An antibody Fv against a bacterial transcobalamin-like domain

The target, a bacterial transcobalamin-like C-terminal domain-containing protein: MDLVTVQITGGPSTSVAWTQGMNVQQAMELAYVAINNSQQFTYALQYYGSYGYLVMMINETYDSFFSSSAPYWYWELLVNGQPSSLGIDSEILNPGDEVTFQFSQYSANLHSKSSLQVKFDNQLKRD

The starting Fv: VH: EVQLQQSGAELVRAGSSVKMSCKASGYTFSSSRFNWVKQRPGQGLEWIGYIVLKKDLTKYNEKFKGKTTLTVDKSSSTAYMQLRSLTSEDSAVYFCARNGPGFPPPLLAYWGQGTTLTVSS VL: DISMTQGTSSLSARLGDRVTISCRASQDIGKFLNWYQQKPDGTVSLLIYYTNLLDSGVPSRFSGSGSGTDYSLTISTLEQEDIATYFCQQGFELPVTFGGGTKLEIK

In silico complex, binder last:
């Protein structure tokens, strides 16, 4: 059975069945169902028109793009450890792909970005 | 450090085609966009379109649909732009530029040096 | 398409002057507004992104501001190396569009 992994840095990680044409949004929905605990994994999406959907919140941690001042923090999508600039509805997955959401500082440069450890309940990491 | 190295200047006859390249080094991410931007002498910047390295996915500015074809070679991290049916209106400097990491709205963080195209009668 | 208007195509100022370059979008672009600098040799580089964030290595004399449809770039104390053409660009929707540019010259 082909699998993909959905993981939150510092939080839950689970594998779900891969199907041809699957995108990140579909994998997140399967991960939500598999974890079956909204106190350990819940999320909200923001629509960005031509760019599709991005994650605005995981487990009550919201992006800060509407904050009055920098730095701005957001849920960065990584596929196999590499940043994606696609909406979660456009990022198509291959078997064995690892999808990671990380709470990162918004930055123009890969080498100058920072990330924060977001506190989660770790009970599901064993799965 | 991300670097974009573009192919050299081109002098071509009207009616012909040209293909130019943009090679990325020092940075690999599978869902990054190679954008192409046109600048005529003494003019502003026009976005032509982009291609995504991972998926051969393209988006074109409608103005340039039919004029341009964008392709990519994943193994060498090289993007290509072909211009067809050249006229004097195509004489310009053409830049490649890549989006910054992570967030999808375009922010052209990395620019190549530009390729000068001169179309002669 | 979102049109971007820089009302001034050329601006002359003295060294040490405070310089402000304006940019107007045809609709609200949600602070997804970037500034680029093109030097006289033709090289283009990112200067400011998301309205007010300076790219790495950009001097602190540069700043950006704005919201909605109206945005600006300010150079607090003009230096010789700041002689360039400045372009705004919206990142809110496709197609990507740029302002017409403002060429900055020394009096």
């Amino acid at each position: 059975m082909d699998l993909v992994t959905v993981q939150i840095t510092g939080g839950p990680s689970t594998s779900v069945a891969w199907t041809q044409g699957m995108n990140v949004q579909q994998a997140m929905e399967l991960a939500y169902v598999a974890i079956n605990n909204s106190q350990q994994f819940t999320y909200a999406l923001q629509y960005y028109g031509s760019y599709g959907y991005l994650v605005m919140m995981i487990n009550e941690t919201y992006d800060s793009f509407f904050s009055s001042s920098a730095p701005y923090w957001y849920w960065e999508l990584l596929v196999n450890g590499q940043p994606s600039s696609l909406g979660i509805d456009s990022e198509i997955l291959n078997p064995g792909d690892e999808v990671t959401f990380q709470f990162s500082q918004y930055s123009a440069n890969l080498h100058s970005k920072s990330s924060l450890q977001v506190k989660f309940d770790n009970q599901l990491k064993r799965d | 450090e991300v670097q974009l190295q573009q192919s050299g200047a081109e002098l071509v006859r009207a009616g012909s085609s040209v293909k130019m390249s943009c090679k990325a080094s020092g940075y690999t991410f599978s869902s990054s966009r190679f954008n192409w931007v046109k600048q005529r002498p003494g003019q502003g910047l026009e976005w032509i379109g982009y291609i995504v390295l991972k998926k051969d996915l393209t988006k074109y500015n409608e103005k340039f649909k039919g004029k341009t074809t964008l392709t990519v070679d994943k193994s060498s991290s090289t993007a290509y732009m072909q211009l067809r049916s050249l006229t004097s209106e195509d004489s310009a400097v053409y830049f490649c530029a890549r989006n910054g990491p992570g967030f999808p709205p375009p922010l052209l963080a990395y620019w190549g040096q530009g390729t000068t195209l001169t179309v002669s009668s | 398409d979102i049109s971007m208007t820089q009302g001034t195509s050329s601006l002359s100022a003295r060294l040490g002057d405070r310089v402000t370059i304006s940019c107007r979008a045809s609709q609200d672009i949600g602070k997804f507004l970037n500034w680029y600098q093109q030097k006289p040799d033709g090289t283009v580089s990112l200067l400011i992104y998301y309205t007010n964030l300076l790219d790495s290595g950009v001097p602190s004399r540069f700043s950006g501001s704005g919201s909605g449809t109206d945005y600006s770039l300010t150079i607090s104390t003009l230096e010789q190396e700041d002689i360039a053409t400045y372009f705004c660009q919206q990142g809110f929707e496709l197609p990507v569009t740029f302002g017409g540019g403002t060429k900055l010259e020394i009096k």

The site combines strand residues, including Tyr48, Tyr51, Leu54 and Tyr74, with loops bearing Phe65, Tyr72, Ser85, Glu91 and Tyr106. Binder residues are marked HC (heavy chain) or LC (light chain) and numbered sequentially along each chain; unmarked residues are the target's. All structures and outcomes here are computed, not measured. Each variant is built on and compared with the template, the best design so far.

HC F103D/Y110L ranks far lower than the starting design. HC Phe103 sits among Tyr48, Leu54, Phe65, Tyr74 and Tyr106, while HC Tyr110 only grazes the target. The variant cannot be placed reliably, so its contacts offer no explanation.

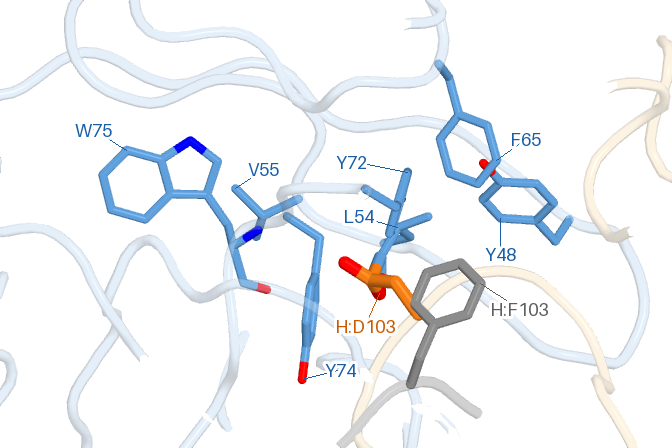
HC F103D, with the old side chain gray, the new one orange and target residues, including Phe65 and Tyr74, blue. The close-ups each come from a single predicted structure, whose polar contacts are dashed; only those that persist from model to model count as bonds in the text.

HC S30F/LC Y49R also comes out far behind in the prediction. LC Tyr49, a framework residue, lies against Tyr106, Ser107 and Ala108 and hydrogen-bonds to the Ala108 backbone; HC Ser30 is peripheral. Losing the tyrosine may be costly, but no dependable binding mode emerges to confirm this.

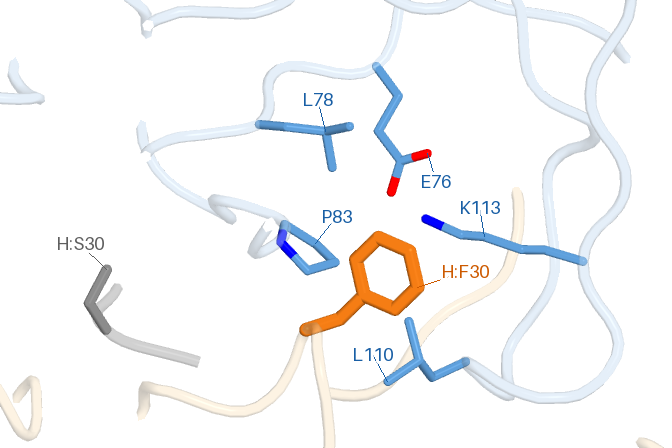
HC S30F, with the variant laid onto the earlier pose, near Pro83 and Leu110.

With HC P105F/LC N52D, predicted affinity rises, and this variant becomes the template. In CDR-H3, HC Pro105 touches only Tyr51, whereas the larger phenylalanine also reaches Tyr48, which HC Phe103 gives up. LC Asp52 turns a glancing contact with Tyr72 into packing and a hydrogen bond. Either edit could account for the gain.

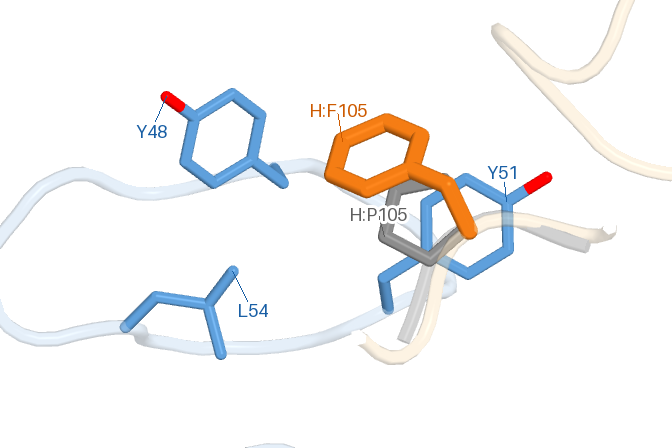
HC P105F beside Tyr48, Tyr51 and Leu54.

LC D55I/L94T ranks about level with the template and is not kept. The isoleucine rests on Ala108, and the threonine hydrogen-bonds to Ser50 while preserving contact with Tyr51. Packing lost elsewhere, at Asn109 and Ala70, may offset these additions.

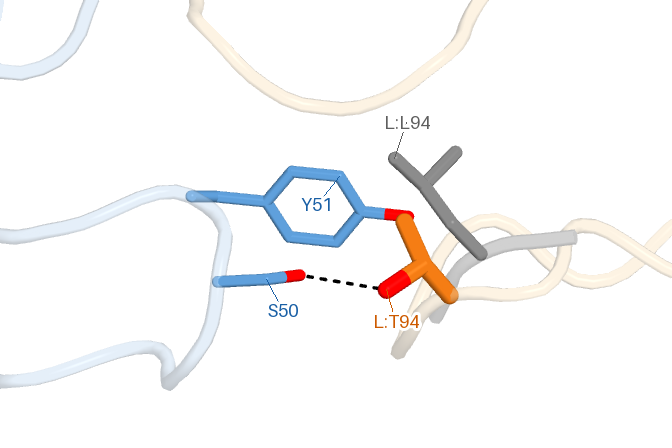
LC L94T beside Ser50 and Tyr51.

HC F103R/LC D52Y underperforms badly in silico. The arginine forms a salt bridge with Asp63 but loses the phenylalanine's contact with Leu54. LC Tyr52 still bonds to Tyr72, while LC Lys31 loses its bonds to the Ser67 and Ser68 backbone. That loss, or the cost of burying a long cation, may outweigh the new ion pair.

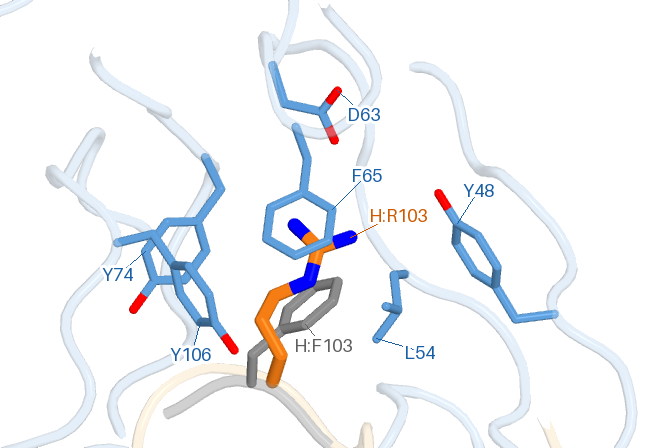
HC F103R with Asp63, Phe65, Tyr74 and Tyr106.

HC K55F/LC L94I leaves predicted affinity about unchanged, and the template stands. HC Lys55 forms a salt bridge with Glu91 and bonds to the Ile92 backbone; phenylalanine instead leans on both and keeps the Leu86 contact. LC Ile94 touches Ser50 as well as Tyr51. Added packing may compensate for the lost polar bonds.

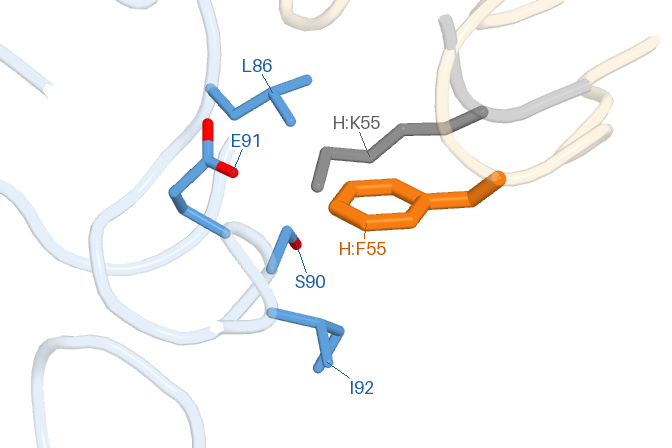
HC K55F near Leu86, Glu91 and Ile92.

HC F103T/LC E93D comes out ahead in the prediction and is carried forward. Threonine keeps Tyr74 and Tyr106 but releases Leu54 and Phe65. HC Phe105 now reaches Leu54, and HC Gly102 forms a backbone-to-backbone hydrogen bond with Ser84, suggesting that a smaller residue lets CDR-H3 settle differently. LC Asp93 may contribute too, bonding to Ser50 and, through its backbone, Tyr51, both of which the glutamate only brushes.

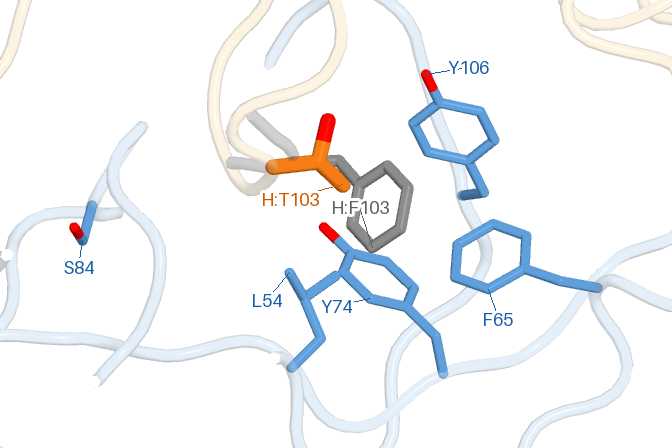
HC F103T with Leu54, Tyr74, Ser84 and Tyr106.

For HC L107F/LC Y50R, predicted affinity falls steeply. HC Phe107 adds Tyr106 to the leucine's Ala108 contact, and LC Arg50 retains the tyrosine's partners, Phe65, Tyr72 and Tyr106. These local contacts do not explain the fall, although elsewhere HC Thr103 leaves Tyr74 and HC Ser31 trades bonds to the target backbone for one to Glu91.

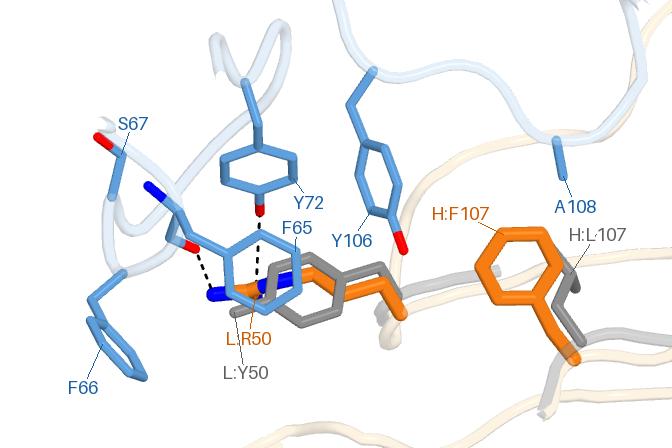
HC L107F/LC Y50R with Phe65, Tyr72, Tyr106 and Ala108.

HC T103D/LC D93E roughly matches the template in silico and is set aside. HC Asp103 gives up Tyr74 but hydrogen-bonds to Tyr106 and, through its backbone, Ser85, while LC Glu93 loses the Ser50 bond. New polar bonds along CDR-H3 may balance lost packing. In this setting, at least, HC position 103 tolerates a charge.

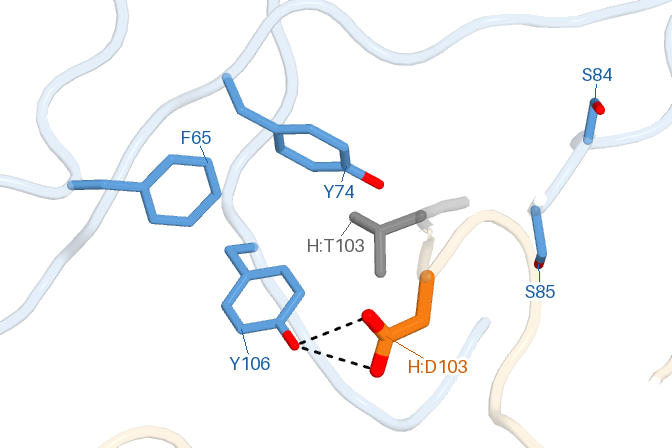
HC T103D with Tyr74, Ser85 and Tyr106.

LC K31N/Y50E ranks much lower. LC Lys31 bonds to Tyr72 and the backbone of Ser67 and Ser68, whereas the shorter asparagine makes no lasting contact. Glutamate loses the aromatic packing of LC Tyr50 and its bond to the Phe65 backbone. Both edits plausibly loosen the modelled hold on this target loop.

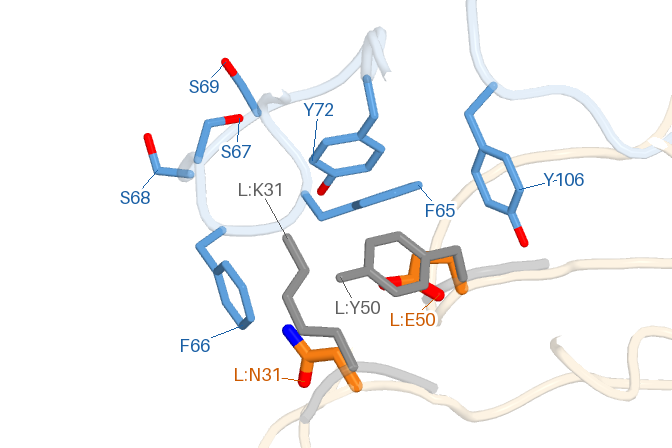
LC K31N/Y50E with Phe65, Ser67, Ser68 and Tyr72.

With HC T103S/LC L53W, the design falls far behind in the prediction. Serine lacks threonine's methyl group and only skims Tyr74 and Tyr106. In CDR-L2, tryptophan keeps the leucine's Ala70 contact but exchanges Tyr72 for Pro71 and Gln105. HC Arg33 also loses its bond to the Ser85 backbone. Any of these losses could be responsible.

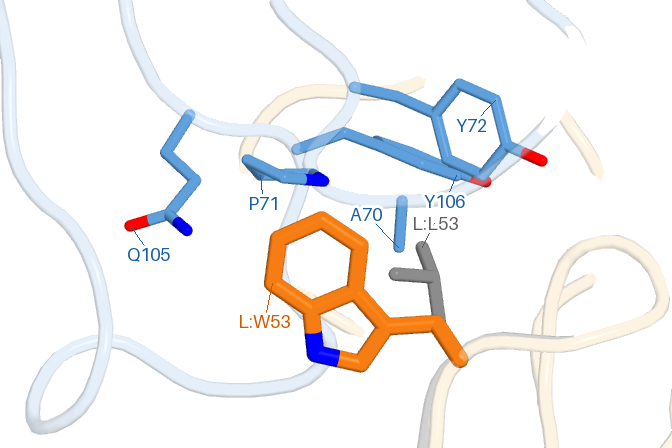
LC L53W near Ala70, Pro71, Tyr72 and Gln105.

LC Y50G/G91S ranks lower. LC Ser91 preserves the backbone hydrogen bond to Tyr51, but LC Gly50 has no side chain to set against Phe65, Tyr72 and Tyr106. The missing ring is the likelier cause, though the variant does not separate the two edits.

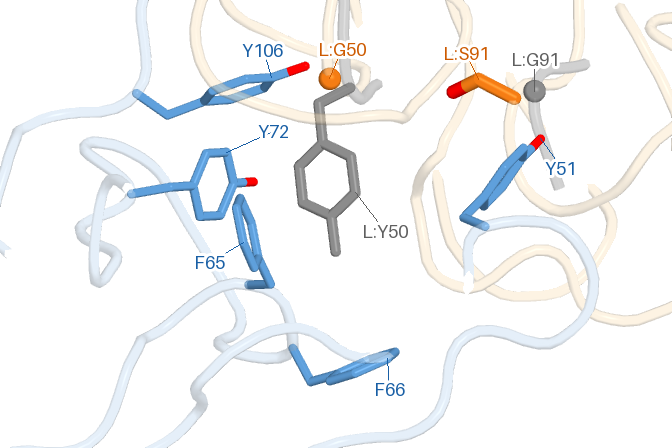
LC Y50G/G91S with Tyr51, Phe65, Tyr72 and Tyr106.

For HC G100I/LC Y50F, predicted affinity holds about steady, and the template is retained. Phenylalanine keeps all three aromatic partners without the bond to the Phe65 backbone, suggesting that the ring matters more than the hydroxyl. HC Ile100 gains packing against Ala108 as HC Leu107 loses it.

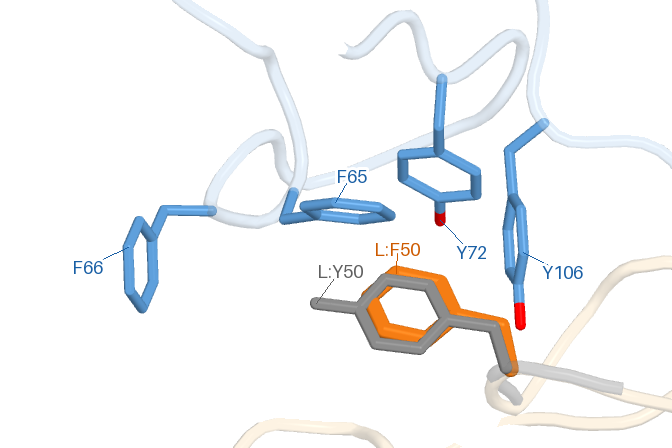
LC Y50F among Phe65, Tyr72 and Tyr106.

LC Y49W/D52Y underperforms by a wide margin in silico. Tryptophan touches Phe65 and Tyr106 but gives up Ser107 and Ala108, including the backbone hydrogen bond. LC Tyr52 lies against Phe66 and loses the aspartate's bonds to Tyr72 and the Ala70 backbone. The added bulk may prevent the light chain from seating as before.

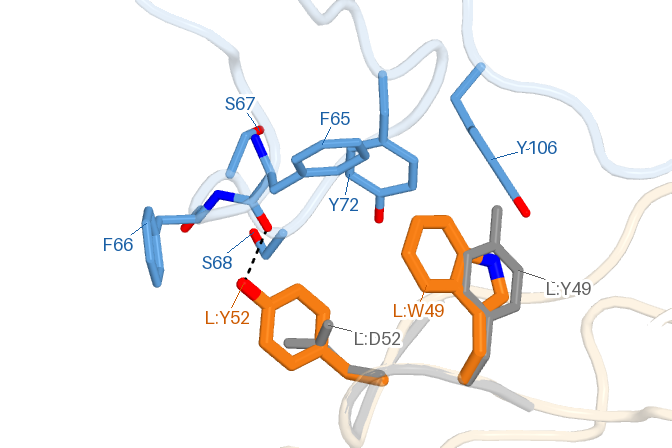
LC Y49W/D52Y, with the old binder laid onto the new pose, near Phe65, Phe66, Tyr72 and Tyr106.

HC R33K/P106I ranks higher and becomes the template. In CDR-H1, lysine keeps the arginine's bond to the Ser85 backbone and also rests against that residue. Isoleucine contacts Tyr51, as proline does, while LC Asp93 loses its backbone bond there. A closer fit or a less constrained CDR-H3 may help, but the contacts do not clearly explain the gain.

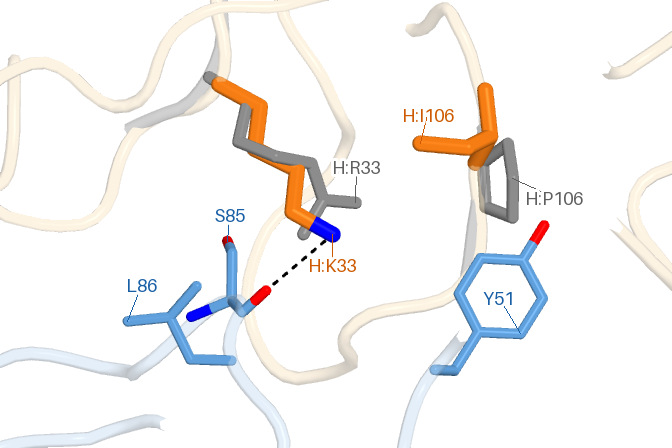
HC R33K/P106I with Tyr51, Ser85 and Leu86.

The best design carries HC R33K/F103T/P105F/P106I and LC N52D/E93D. It ranks far higher than the start, and its interface is predicted with confidence: VH: EVQLQQSGAELVRAGSSVKMSCKASGYTFSSSKFNWVKQRPGQGLEWIGYIVLKKDLTKYNEKFKGKTTLTVDKSSSTAYMQLRSLTSEDSAVYFCARNGPGTPFILLAYWGQGTTLTVSS VL: DISMTQGTSSLSARLGDRVTISCRASQDIGKFLNWYQQKPDGTVSLLIYYTDLLDSGVPSRFSGSGSGTDYSLTISTLEQEDIATYFCQQGFDLPVTFGGGTKLEIK

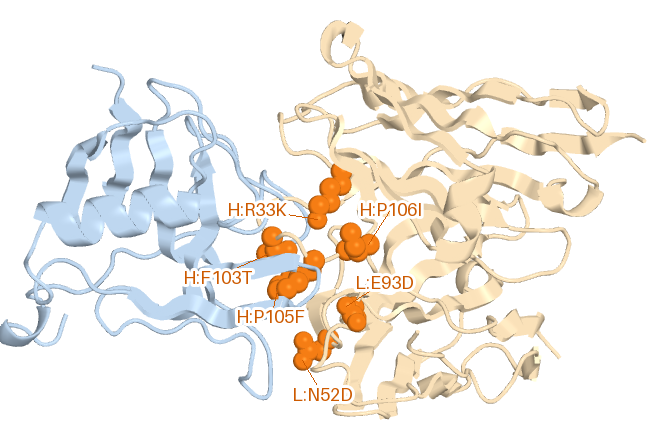
The final complex, with the target pale blue, the binder pale orange and side chains that differ from the start as orange spheres.

Against this target, the predictions favor a CDR-H3 with nonpolar side chains at HC 104 to 106 covering Tyr48, Tyr51 and Leu54, and a compact residue such as threonine at HC 103 beside Tyr74 and Tyr106. On the light chain they favor tyrosine at LC 49, along Tyr106 to Ala108, and an aromatic ring at LC 50 among Phe65, Tyr72 and Tyr106. Hydrogen bonds surround this core, from lysines at LC 31 and HC 33 to the target's loop backbones, and from aspartates at LC 52 and LC 93 to Tyr72 and Ser50. HC 55, LC 55 and LC 94 appear more tolerant. Because the edits come in pairs, each preference is an inference, but the predictions argue against removing the ring at LC 50, placing arginine at HC 103 or LC 49, and adding bulkier aromatics at LC 49, 52 or 53.